Target, an acyltransferase from Bacteroidota (possibly a single domain of it): MFVTRLKQIYCKLELLFLTYKISKIAILKGANIVFSRSTSILLKNGAQKENLVIEDNCKIHGRIILSNEGKIFFGKYTHIGPSTIIGALNRIYIGEYTTIAPNVRIMDNNNHPVNPVDRYKMSLSPHNAPYRQWYYSESASIYIGKNVWIGEYARICKGVTIGDNSIVAANSIVTRNVPSGCIVAGNPAKVVKEHIENIPQRIE

Starting binder, a nanobody numbered sequentially along its chain: EVQLVESGGGLVQAGGSLRLFCAASGFTIRNDVMAWLRQAPGKRREWVALIWDGGRAFYADSVKDRFTISRDNAKNTVSLQMNSLKPEDTAIYFCARKDAAEYDLWGQGTQVTVSS

Structure prediction before any mutation:
Amino acid sequence: MFVTRLKQIYCKLELLFLTYKISKIAILKGANIVFSRSTSILLKNGAQKENLVIEDNCKIHGRIILSNEGKIFFGKYTHIGPSTIIGALNRIYIGEYTTIAPNVRIMDNNNHPVNPVDRYKMSLSPHNAPYRQWYYSESASIYIGKNVWIGEYARICKGVTIGDNSIVAANSIVTRNVPSGCIVAGNPAKVVKEHIENIPQRIE
Amino acid sequence: EVQLVESGGGLVQAGGSLRLFCAASGFTIRNDVMAWLRQAPGKRREWVALIWDGGRAFYADSVKDRFTISRDNAKNTVSLQMNSLKPEDTAIYFCARKDAAEYDLWGQGTQVTVSS
């Protein structure tokens, strides 16, 4: 009983210290923001803490990477599952009440350039050359609406907008915009159900 | 047959206001992300604002709090209210449909000129 309570106190202090450390590399707006040992935040290539904004009641258990001028916004009550990677070179906006399952990939860039000449230059360059950085790849901002559900192992490609209340089914590859109130599935993802607000409620 | 047509451009003094309209024909904008872009003389075309199918809007930093994008799905139109105009807002303004990273439909543009 006494040993169990000391362990609980130690665990709470460890989590408070983790939150303090994260507050030095992100803007935490509000209360009840939860991190865990599965949380990883990396600011690289000049990215600033002001570029990462997390609102109240978020639960962030995934990996967050900002590069250069990349910006990420997490609206209130968002949940990011473990092993999910969210990487911004441009901007990724995630609306309030959105749930992102584990092992999702949300990348607003191509990692490497599409043009074949650029890829030759990248490969022929010295190891310390910067050409493998995201900066030299195509990018376009991602906008995810409010109350969206992104299933496990989905990938959201650069430039995509996902409308409010929509669902991305597990294992889907989203290369086109998703309208509000839809379920999309597949690779490439297609709309498989519309007007999901018309499905009967299950919670009183 | 599928087209976007902009209107409402013109000459305005600095500090003034102007409202642009974009009418879509041959398709309904109801499920589309719509955007405004602009191209100043000698410069590359740049994004100004976008609006989701549900009405949520996002703006470039240079126009935030001065411009407002809106949509009217019943009239099949998108509009851009431009307040507190500056000479650097002088450009041809284009309405476009955005699908992921691509703009797959463009209007012909409307000229906005802001004098000092």
């Amino acid at each position: 009983m006494f040993v169990t309570r000391l362990k609980q106190i130690y665990c709470k202090l460890e989590l408070l210290f983790l939150t303090y450390k994260i507050s030095k590399i992100a803007i935490l707006k509000g209360a009840n923001i939860v991190f865990s040992r599965s949380t990883s935040i990396l600011l690289k290539n000049g990215a600033q803490k002001e570029n990462l904004v997390i609102e109240d009641n978020c639960k962030i258990h995934g990996r967050i990477i900002l590069s250069n001028e990349g910006k990420i916004f997490f609206g209130k009550y968002t949940h990011i599952g473990p092993s999910t990677i969210i990487g911004a070179l441009n901007r990724i906006y995630i609306g309030e009440y959105t749930t992102i399952a584990p092992n999702v990939r949300i990348m607003d860039n191509n990692n490497h350039p599409v043009n074949p000449v650029d890829r030759y230059k990248m490969s022929l360059s010295p190891h310390n050359a910067p050409y493998r950085q995201w900066y030299y790849s195509e990018s376009a901002s991602i906008y995810i609406g409010k109350n969206v559900w992104i299933g496990e192992y989905a990938r959201i490609c650069k430039g995509v907008t996902i409308g409010d209340n929509s669902i991305v089914a597990a294992n889907s590859i989203v290369t086109r915009n998703v309208p509000s109130g839809c379920i999309v599935a597949g690779n490439p993802a297609k709309v498989v159900k519309e007007h999901i607000e018309n499905i009967p409620q299950r919670i009183e | 047959e599928v087209q976007l047509v902009e209107s409402g451009g013109g000459l305005v003094q600095a500090g003034g206001s102007l409202r642009l309209f974009c009418a879509a024909s041959g398709f309904t904008i109801r499920n589309d992300v719509m955007a405004w872009l602009r191209q100043a003389p000698g410069k590359r075309r740049e994004w100004v604002a976008l609006i989701w199918d549900g009405g949520r809007a996002f703006y470039a930093d240079s126009v935030k709090d001065r411009f407002t994008i809106s949509r009217d799905n019943a009239k099949n139109t998108v509009s851009l209210q431009m307040n507190s105009l500056k000479p650097e807002d002088t450009a041809i303004y284009f309405c476009a449909r955005k699908d992921a990273a691509e703009y797959d439909l463009w209007g012909q543009g409307t000229q906005v000129t802001v004098s000092s």

All structures and binding outcomes here were predicted by computation, and none was measured.

## Variant 1

The F58Y and E102Q substitutions were predicted to help binding. In the binder's CDR2, Tyr58 lay against the target's Tyr93 and Tyr143 just as Phe58 had, keeping an aromatic ring on that patch. In CDR3, Glu102 had only grazed the target's Arg176, and Gln102 had no lasting contact. These contacts did not explain the gain. The variant became the incumbent, the design to beat.

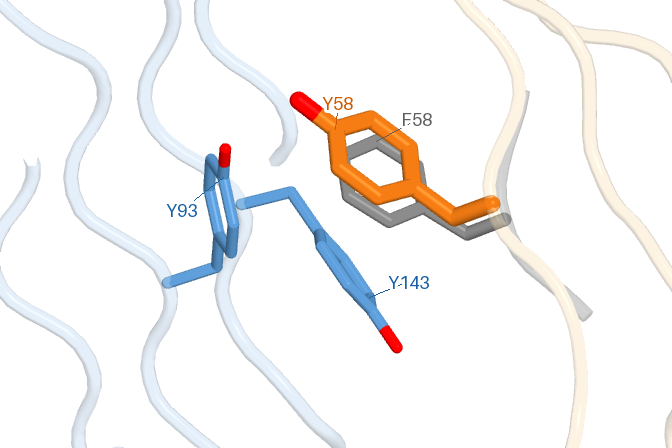
F58Y, with the old side chain in gray, the new one in orange and the target's Tyr93 and Tyr143 in blue. Each close-up shows one of several predicted models, with close polar atoms joined by dashes; a bond that most other predictions lack is treated as absent in the text.

## Variant 2

Versus the incumbent, M34I with A100G and A101D bound far worse in the prediction. No reliable pose emerged, so only the old contacts offered clues. The binder's Met34, in CDR1, had made no stable contact. Its Ala100 had rested on the target's Val160 and Arg176 and hydrogen-bonded through its backbone to Asn177, while its Ala101 leaned on the target's Lys158. Glycine removes a methyl group and adds flexibility, which may have loosened CDR3. The variant was discarded.

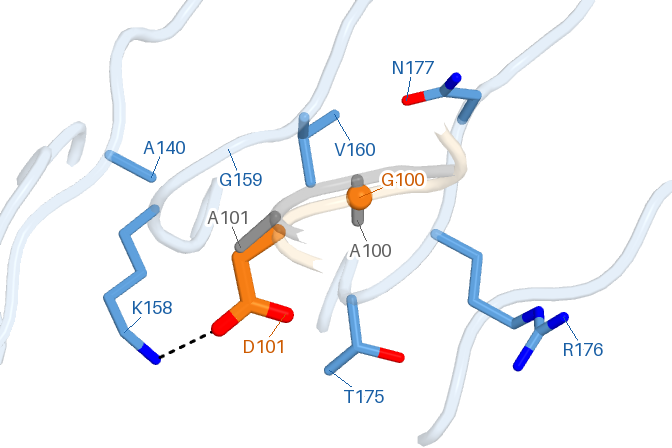
A100G and A101D beside the target's Lys158, Val160, Arg176 and Asn177.

## Variant 3

Relative to the incumbent, D99L with A100G was expected to bind much less well. The binder's Asp99 had formed a salt bridge with the target's Arg176 and a hydrogen bond to the Asn177 backbone, and a leucine side chain can do neither. That loss, together with the missing methyl group next door, may explain why the binder could not be placed with confidence. Neither substitution was kept.

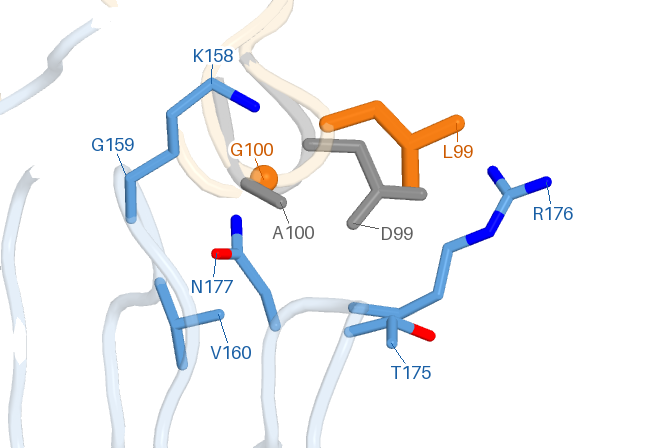
D99L and A100G, laid onto the incumbent's pose, near the target's Val160, Arg176 and Asn177.

## Variant 4

Once W52L, A100G and A101D were in the sequence, predicted affinity was lower. The binder's Trp52, in CDR2, had covered the target's Tyr143, Ile144, Gly145 and Thr161, whereas the smaller leucine reached only Thr161. Gly100 kept the backbone hydrogen bond to the target's Asn177 but lost the packing on Val160 and Arg176. Asp101 gained a salt bridge with the target's Lys158, evidently too little to rescue the combination. The incumbent stayed.

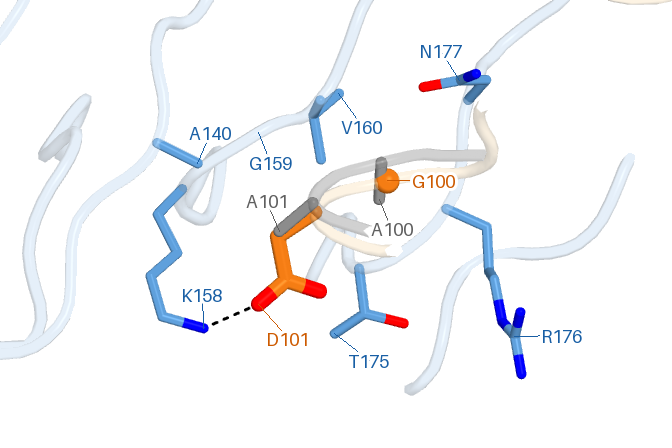
A100G and A101D near the target's Lys158, Val160, Arg176 and Asn177.

## Variant 5

The Y58E and A100S substitutions hurt predicted binding badly, leaving the pose uncertain. Glutamate put a charge where the binder's ring had met the target's Tyr93 and Tyr143, and serine added a hydroxyl where alanine had touched Val160. Both made a packing contact more polar, so either could have been responsible. Both were dropped.

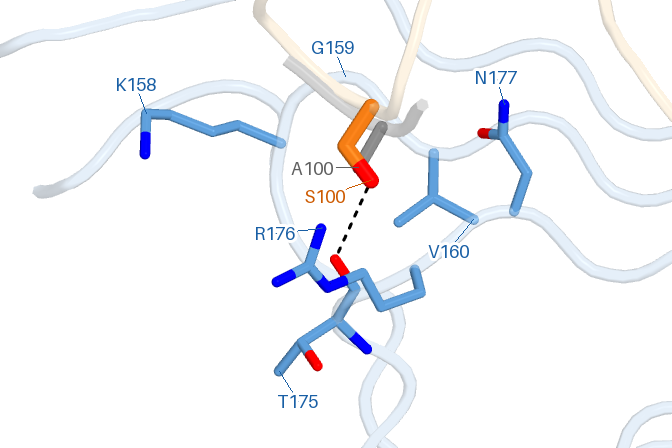
A100S beside the target's Val160, Arg176 and Asn177.

## Variant 6

Versus the incumbent, D53S with K98L was modelled as binding far worse, with no trustworthy pose. In CDR2, the binder's Asp53 had hydrogen-bonded to both the side chain and backbone of the target's Ser180, a reach that serine may have lacked. In CDR3, Lys98 had bonded to the target's Gly159 backbone and, through its own backbone, to Asn177. Leucine had no amino group to offer Gly159. The pair was rejected.

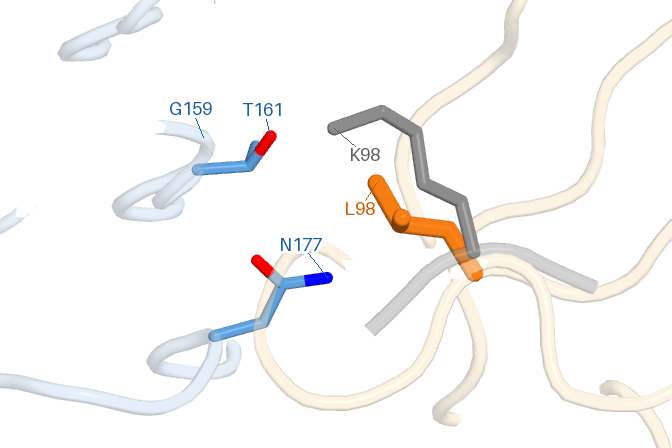
K98L, laid onto the incumbent's pose, near the target's Gly159, Thr161 and Asn177.

## Variant 7

Relative to the incumbent, W52L with D53Q and Y58F was predicted to bind better. Leu52 retained only the target's Tyr143 from the tryptophan's broad footprint, and Gln53 gave up the hydrogen bonds to its Ser180, merely brushing that area. Phe58 added the target's Arg91 to its packing partners.

Elsewhere, the binder's Arg56 left the target's Lys146 and Asp164 to pack on and hydrogen-bond with Tyr93, and the binder's Asp61 lost a salt bridge to Arg91. Moving Arg56 away from a like-charged lysine may have helped, but the contacts gave no clear explanation. This variant became the incumbent.

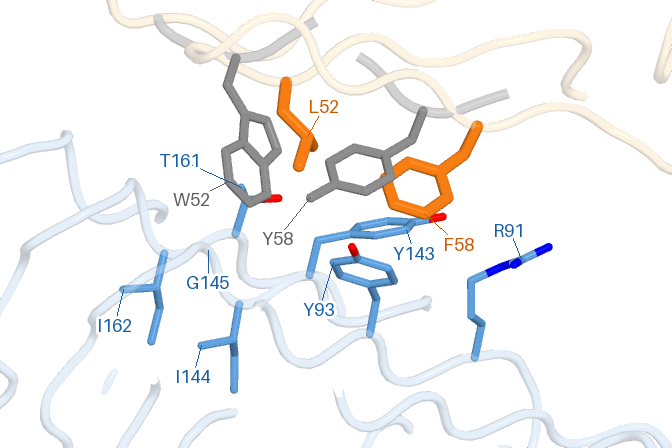
W52L and Y58F among the target's Arg91, Tyr93, Tyr143 and Thr161.

## Variant 8

With V33A, L52Y and D99W in the sequence, expected affinity fell steeply and the pose was unresolved. Alanine shortened the CDR1 side chain that had rested on the target's Thr161, and tyrosine added bulk beside its Tyr143. Since the larger tryptophan had once fitted at binder position 52, size alone was an unlikely culprit there. Trp99 removed the charge that had paired with the target's Arg176. Nothing was carried forward.

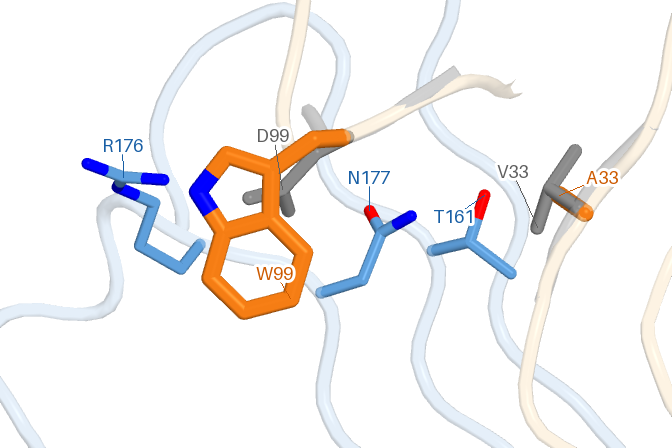
D99W and V33A, laid onto the incumbent's pose, near the target's Thr161, Arg176 and Asn177.

## Variant 9

The V33N, Y59Q and K98Y substitutions were computed to hurt binding greatly, and gave no dependable pose. The binder's Tyr59 had only skimmed the target's Arg91, so suspicion fell more on the other two. Asn33 made the contact with the target's Thr161 polar, and Tyr98 put a rigid ring where a flexible lysine had reached its Gly159 backbone. The incumbent remained.

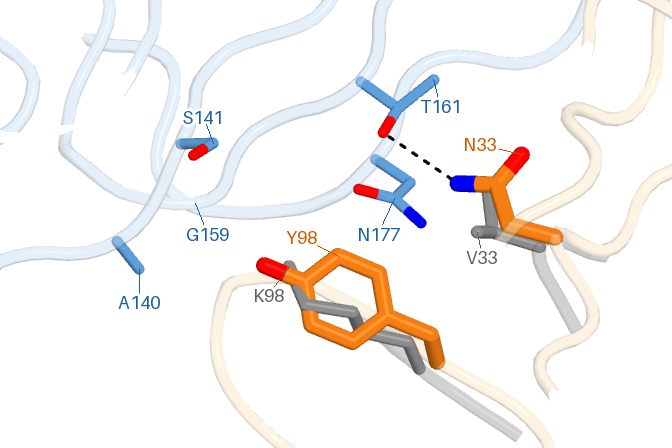
K98Y and V33N near the target's Gly159, Thr161 and Asn177.

## Variant 10

Versus the incumbent, F58S with K98P and A100L bound much more weakly in the model, which settled on no convincing pose. Ser58 removed the ring from the target's Arg91, Tyr93 and Tyr143. Pro98 lacked both lysine's amino group and a backbone NH, and restricted the loop's shape. Leu100 may have crowded the target's Val160 and Arg176. All three were discarded.

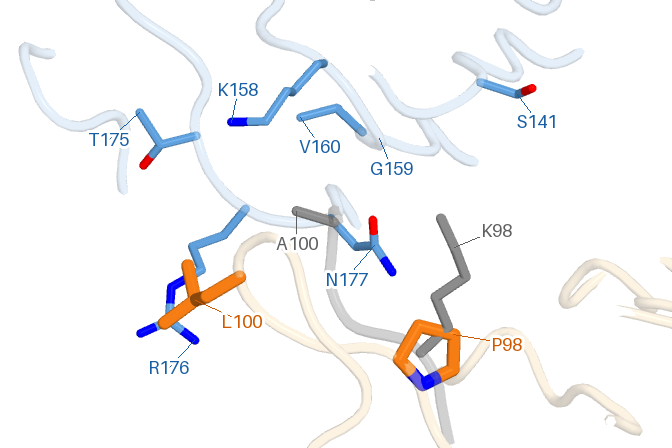
A100L and K98P, laid onto the incumbent's pose, near the target's Gly159, Val160, Arg176 and Asn177.

## Variant 11

Relative to the incumbent, Q53D with R56T and F58Y was expected to bind better. Asp53 restored the hydrogen bonds to the target's Ser180. Thr56 gave up arginine's contacts with Tyr93 but packed on the target's Lys146, without a competing charge, and hydrogen-bonded to its Asp164. Tyr58 stayed on the target's Tyr93 and Tyr143 and now also bonded to the backbones of Gly95 and Ile144.

The binder's framework Trp47 settled onto the target's Arg91, Tyr93 and Tyr143. Meanwhile the binder's Leu52 left Tyr143, Asp99 lost its bond to Asn177, and Ala100 left Val160. The new CDR2 hydrogen bonds and framework packing plausibly outweighed these losses, though no single substitution could take credit. This became the incumbent.

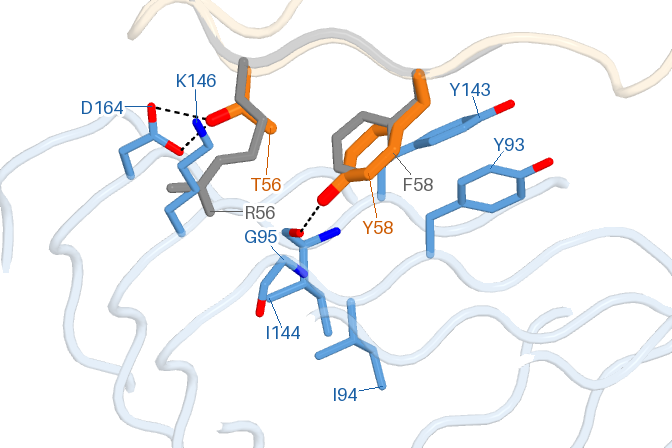
F58Y and R56T, with the old binder laid onto the new pose, near the target's Tyr93, Gly95, Tyr143, Ile144, Lys146 and Asp164.

## Variant 12

Once M34I and Q102K were in the sequence, predicted affinity was higher. Neither position held a persistent target contact before or after, although the binder's Lys98 gained a hydrogen bond to the target's Ser141 backbone. An indirect effect on loop shape was possible, but the contacts did not establish one. Both substitutions entered the incumbent, which suggested that M34I alone had not caused the loss in variant 2.

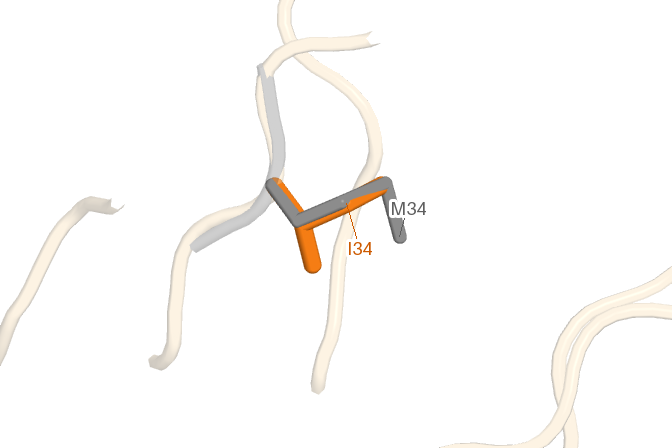
M34I, with no target residue close enough to be drawn.

## Variant 13

The D53F and T56Y substitutions did major harm to predicted binding, and the binder found no secure placement. Its Asp53 had bonded to the target's Ser180, and its Thr56 to Asp164 through both side chain and backbone. Large rings probably could not reproduce those short polar links. The incumbent was unchanged.

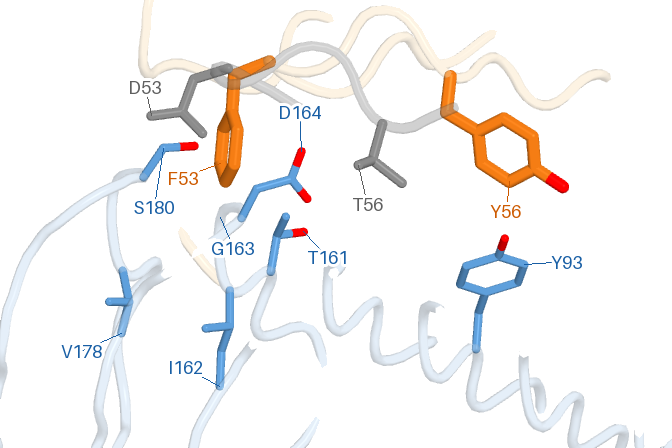
D53F and T56Y near the target's Tyr93, Thr161, Asp164 and Ser180.

## Variant 14

Versus the incumbent, Y58Q with Y59F and K98R was predicted to bind far worse, without a credible pose. Gln58 removed the ring from the target's tyrosines, while Phe59 altered a residue that had scarcely met its Tyr93. The binder's Lys98 had lain along the target's Tyr143 and Thr161 and bonded to the Ser141 and Gly159 backbones. Arginine kept the charge, but its broader tip may not have fitted. None was retained.

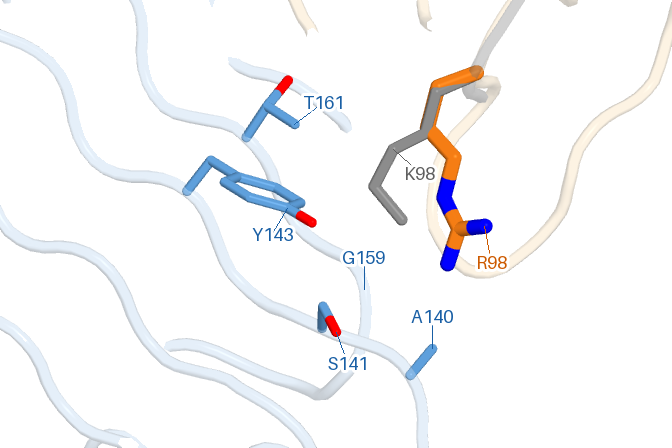
K98R, laid onto the incumbent's pose, near the target's Ser141, Tyr143, Gly159 and Thr161.

## Variant 15

Relative to the incumbent, D53L with Y58D and A101F showed much weaker modelled binding. Leu53 exchanged the hydrogen bonds to the target's Ser180 for packing on Pro179. Asp58 still touched the target's tyrosines and gained a salt bridge with Arg91, but lost the bonds to Gly95 and Ile144. Phe101 lay on the target's Arg176 instead of Lys158.

The binder's Trp47 also left both tyrosines, and its Lys98 lost Ser141. The salt bridge and new packing from the binder's Leu52, Thr56 and Ala100 apparently could not compensate, and the variant was dropped.

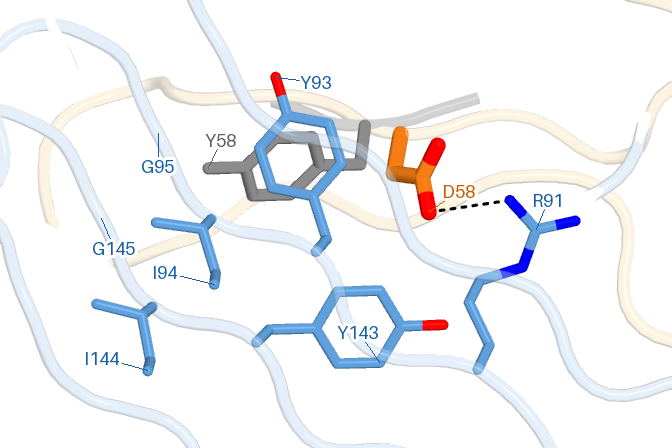
Y58D near the target's Arg91, Tyr93, Gly95, Tyr143 and Ile144.

## Variant 16

With T56N and A101S in the sequence, computed affinity was far lower. Asn56 kept a side-chain hydrogen bond to the target's Asp164 but lost the backbone one, while Ser101 still touched its Lys158. The binder's Trp47 left the target's Arg91 and Tyr93, and its Tyr58 lost Gly95, although its Asp61 paired with Arg91 and Asp99 packed on Arg176. These modest substitutions may have shifted the whole binder. The incumbent stood.

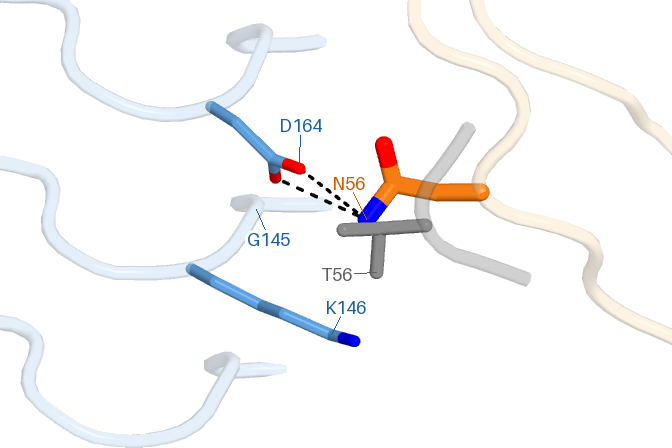
T56N beside the target's Gly145, Lys146 and Asp164.

## Variant 17

The L50F, Y58F and A101V substitutions were predicted to hurt binding severely. In CDR2, Phe50 extended leucine's contact with the target's Tyr143 to Thr161, which the binder's Val33 no longer touched. Phe58 kept its packing but, lacking a hydroxyl, lost the bonds to the target's Gly95 and Ile144. Val101 stayed on its Lys158.

The binder's Trp47 again left Arg91 and Tyr93, despite gains at its Asp61 and Asp99. Phe58 had been part of the improved variant 7, so any cost it carried here probably depended on its neighbours. The variant was rejected.

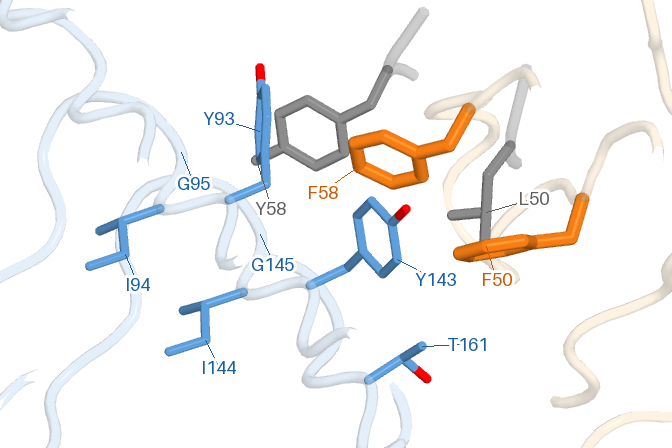
Y58F and L50F among the target's Tyr93, Gly95, Tyr143, Ile144 and Thr161.

## What the predictions favored

The best design was variant 12, which differed from the start by M34I, W52L, R56T, F58Y and E102K. It had a confidently modelled interface and far better predicted binding than the starting nanobody.

Final sequence: EVQLVESGGGLVQAGGSLRLFCAASGFTIRNDVIAWLRQAPGKRREWVALILDGGTAYYADSVKDRFTISRDNAKNTVSLQMNSLKPEDTAIYFCARKDAAKYDLWGQGTQVTVSS

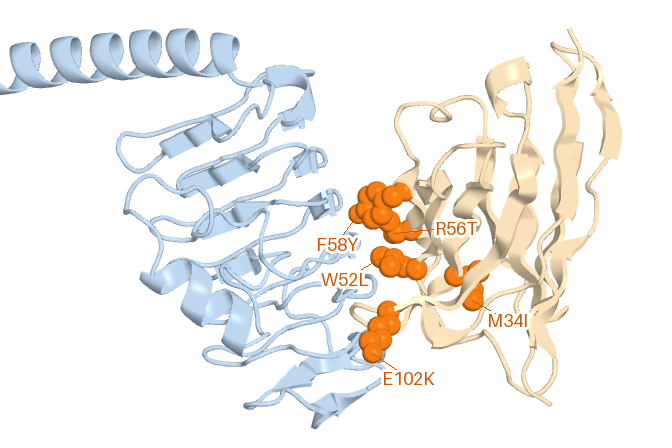
The whole final complex, with the target in pale blue, the binder in pale orange and the side chains that differ from the start as orange spheres.

The predictions favored aromatic and nonpolar side chains on the target's Tyr93 and Tyr143, supplied by the binder's Trp47, Leu50 and a ring at 58, ultimately a tyrosine that also bonded to the target backbone. The binder's Val33 and Leu52 covered the target's Thr161. Short polar residues suited the neighbouring loops, with the binder's Asp53 on Ser180 and Thr56 on Asp164, although Gln53 and Arg56 had served in an earlier incumbent.

In CDR3, the predictions favored Lys98 for the target's Ser141 and Gly159 backbones, Asp99 for its Arg176, and alanines at 100 and 101 beside its Asn177 and Lys158. Every variant altering these four binder positions fared worse, as did those with a non-aromatic residue at 58, a hydrophobic one at 53 or a replacement for Val33. Because substitutions always came in groups, these were patterns to avoid rather than proven individual effects.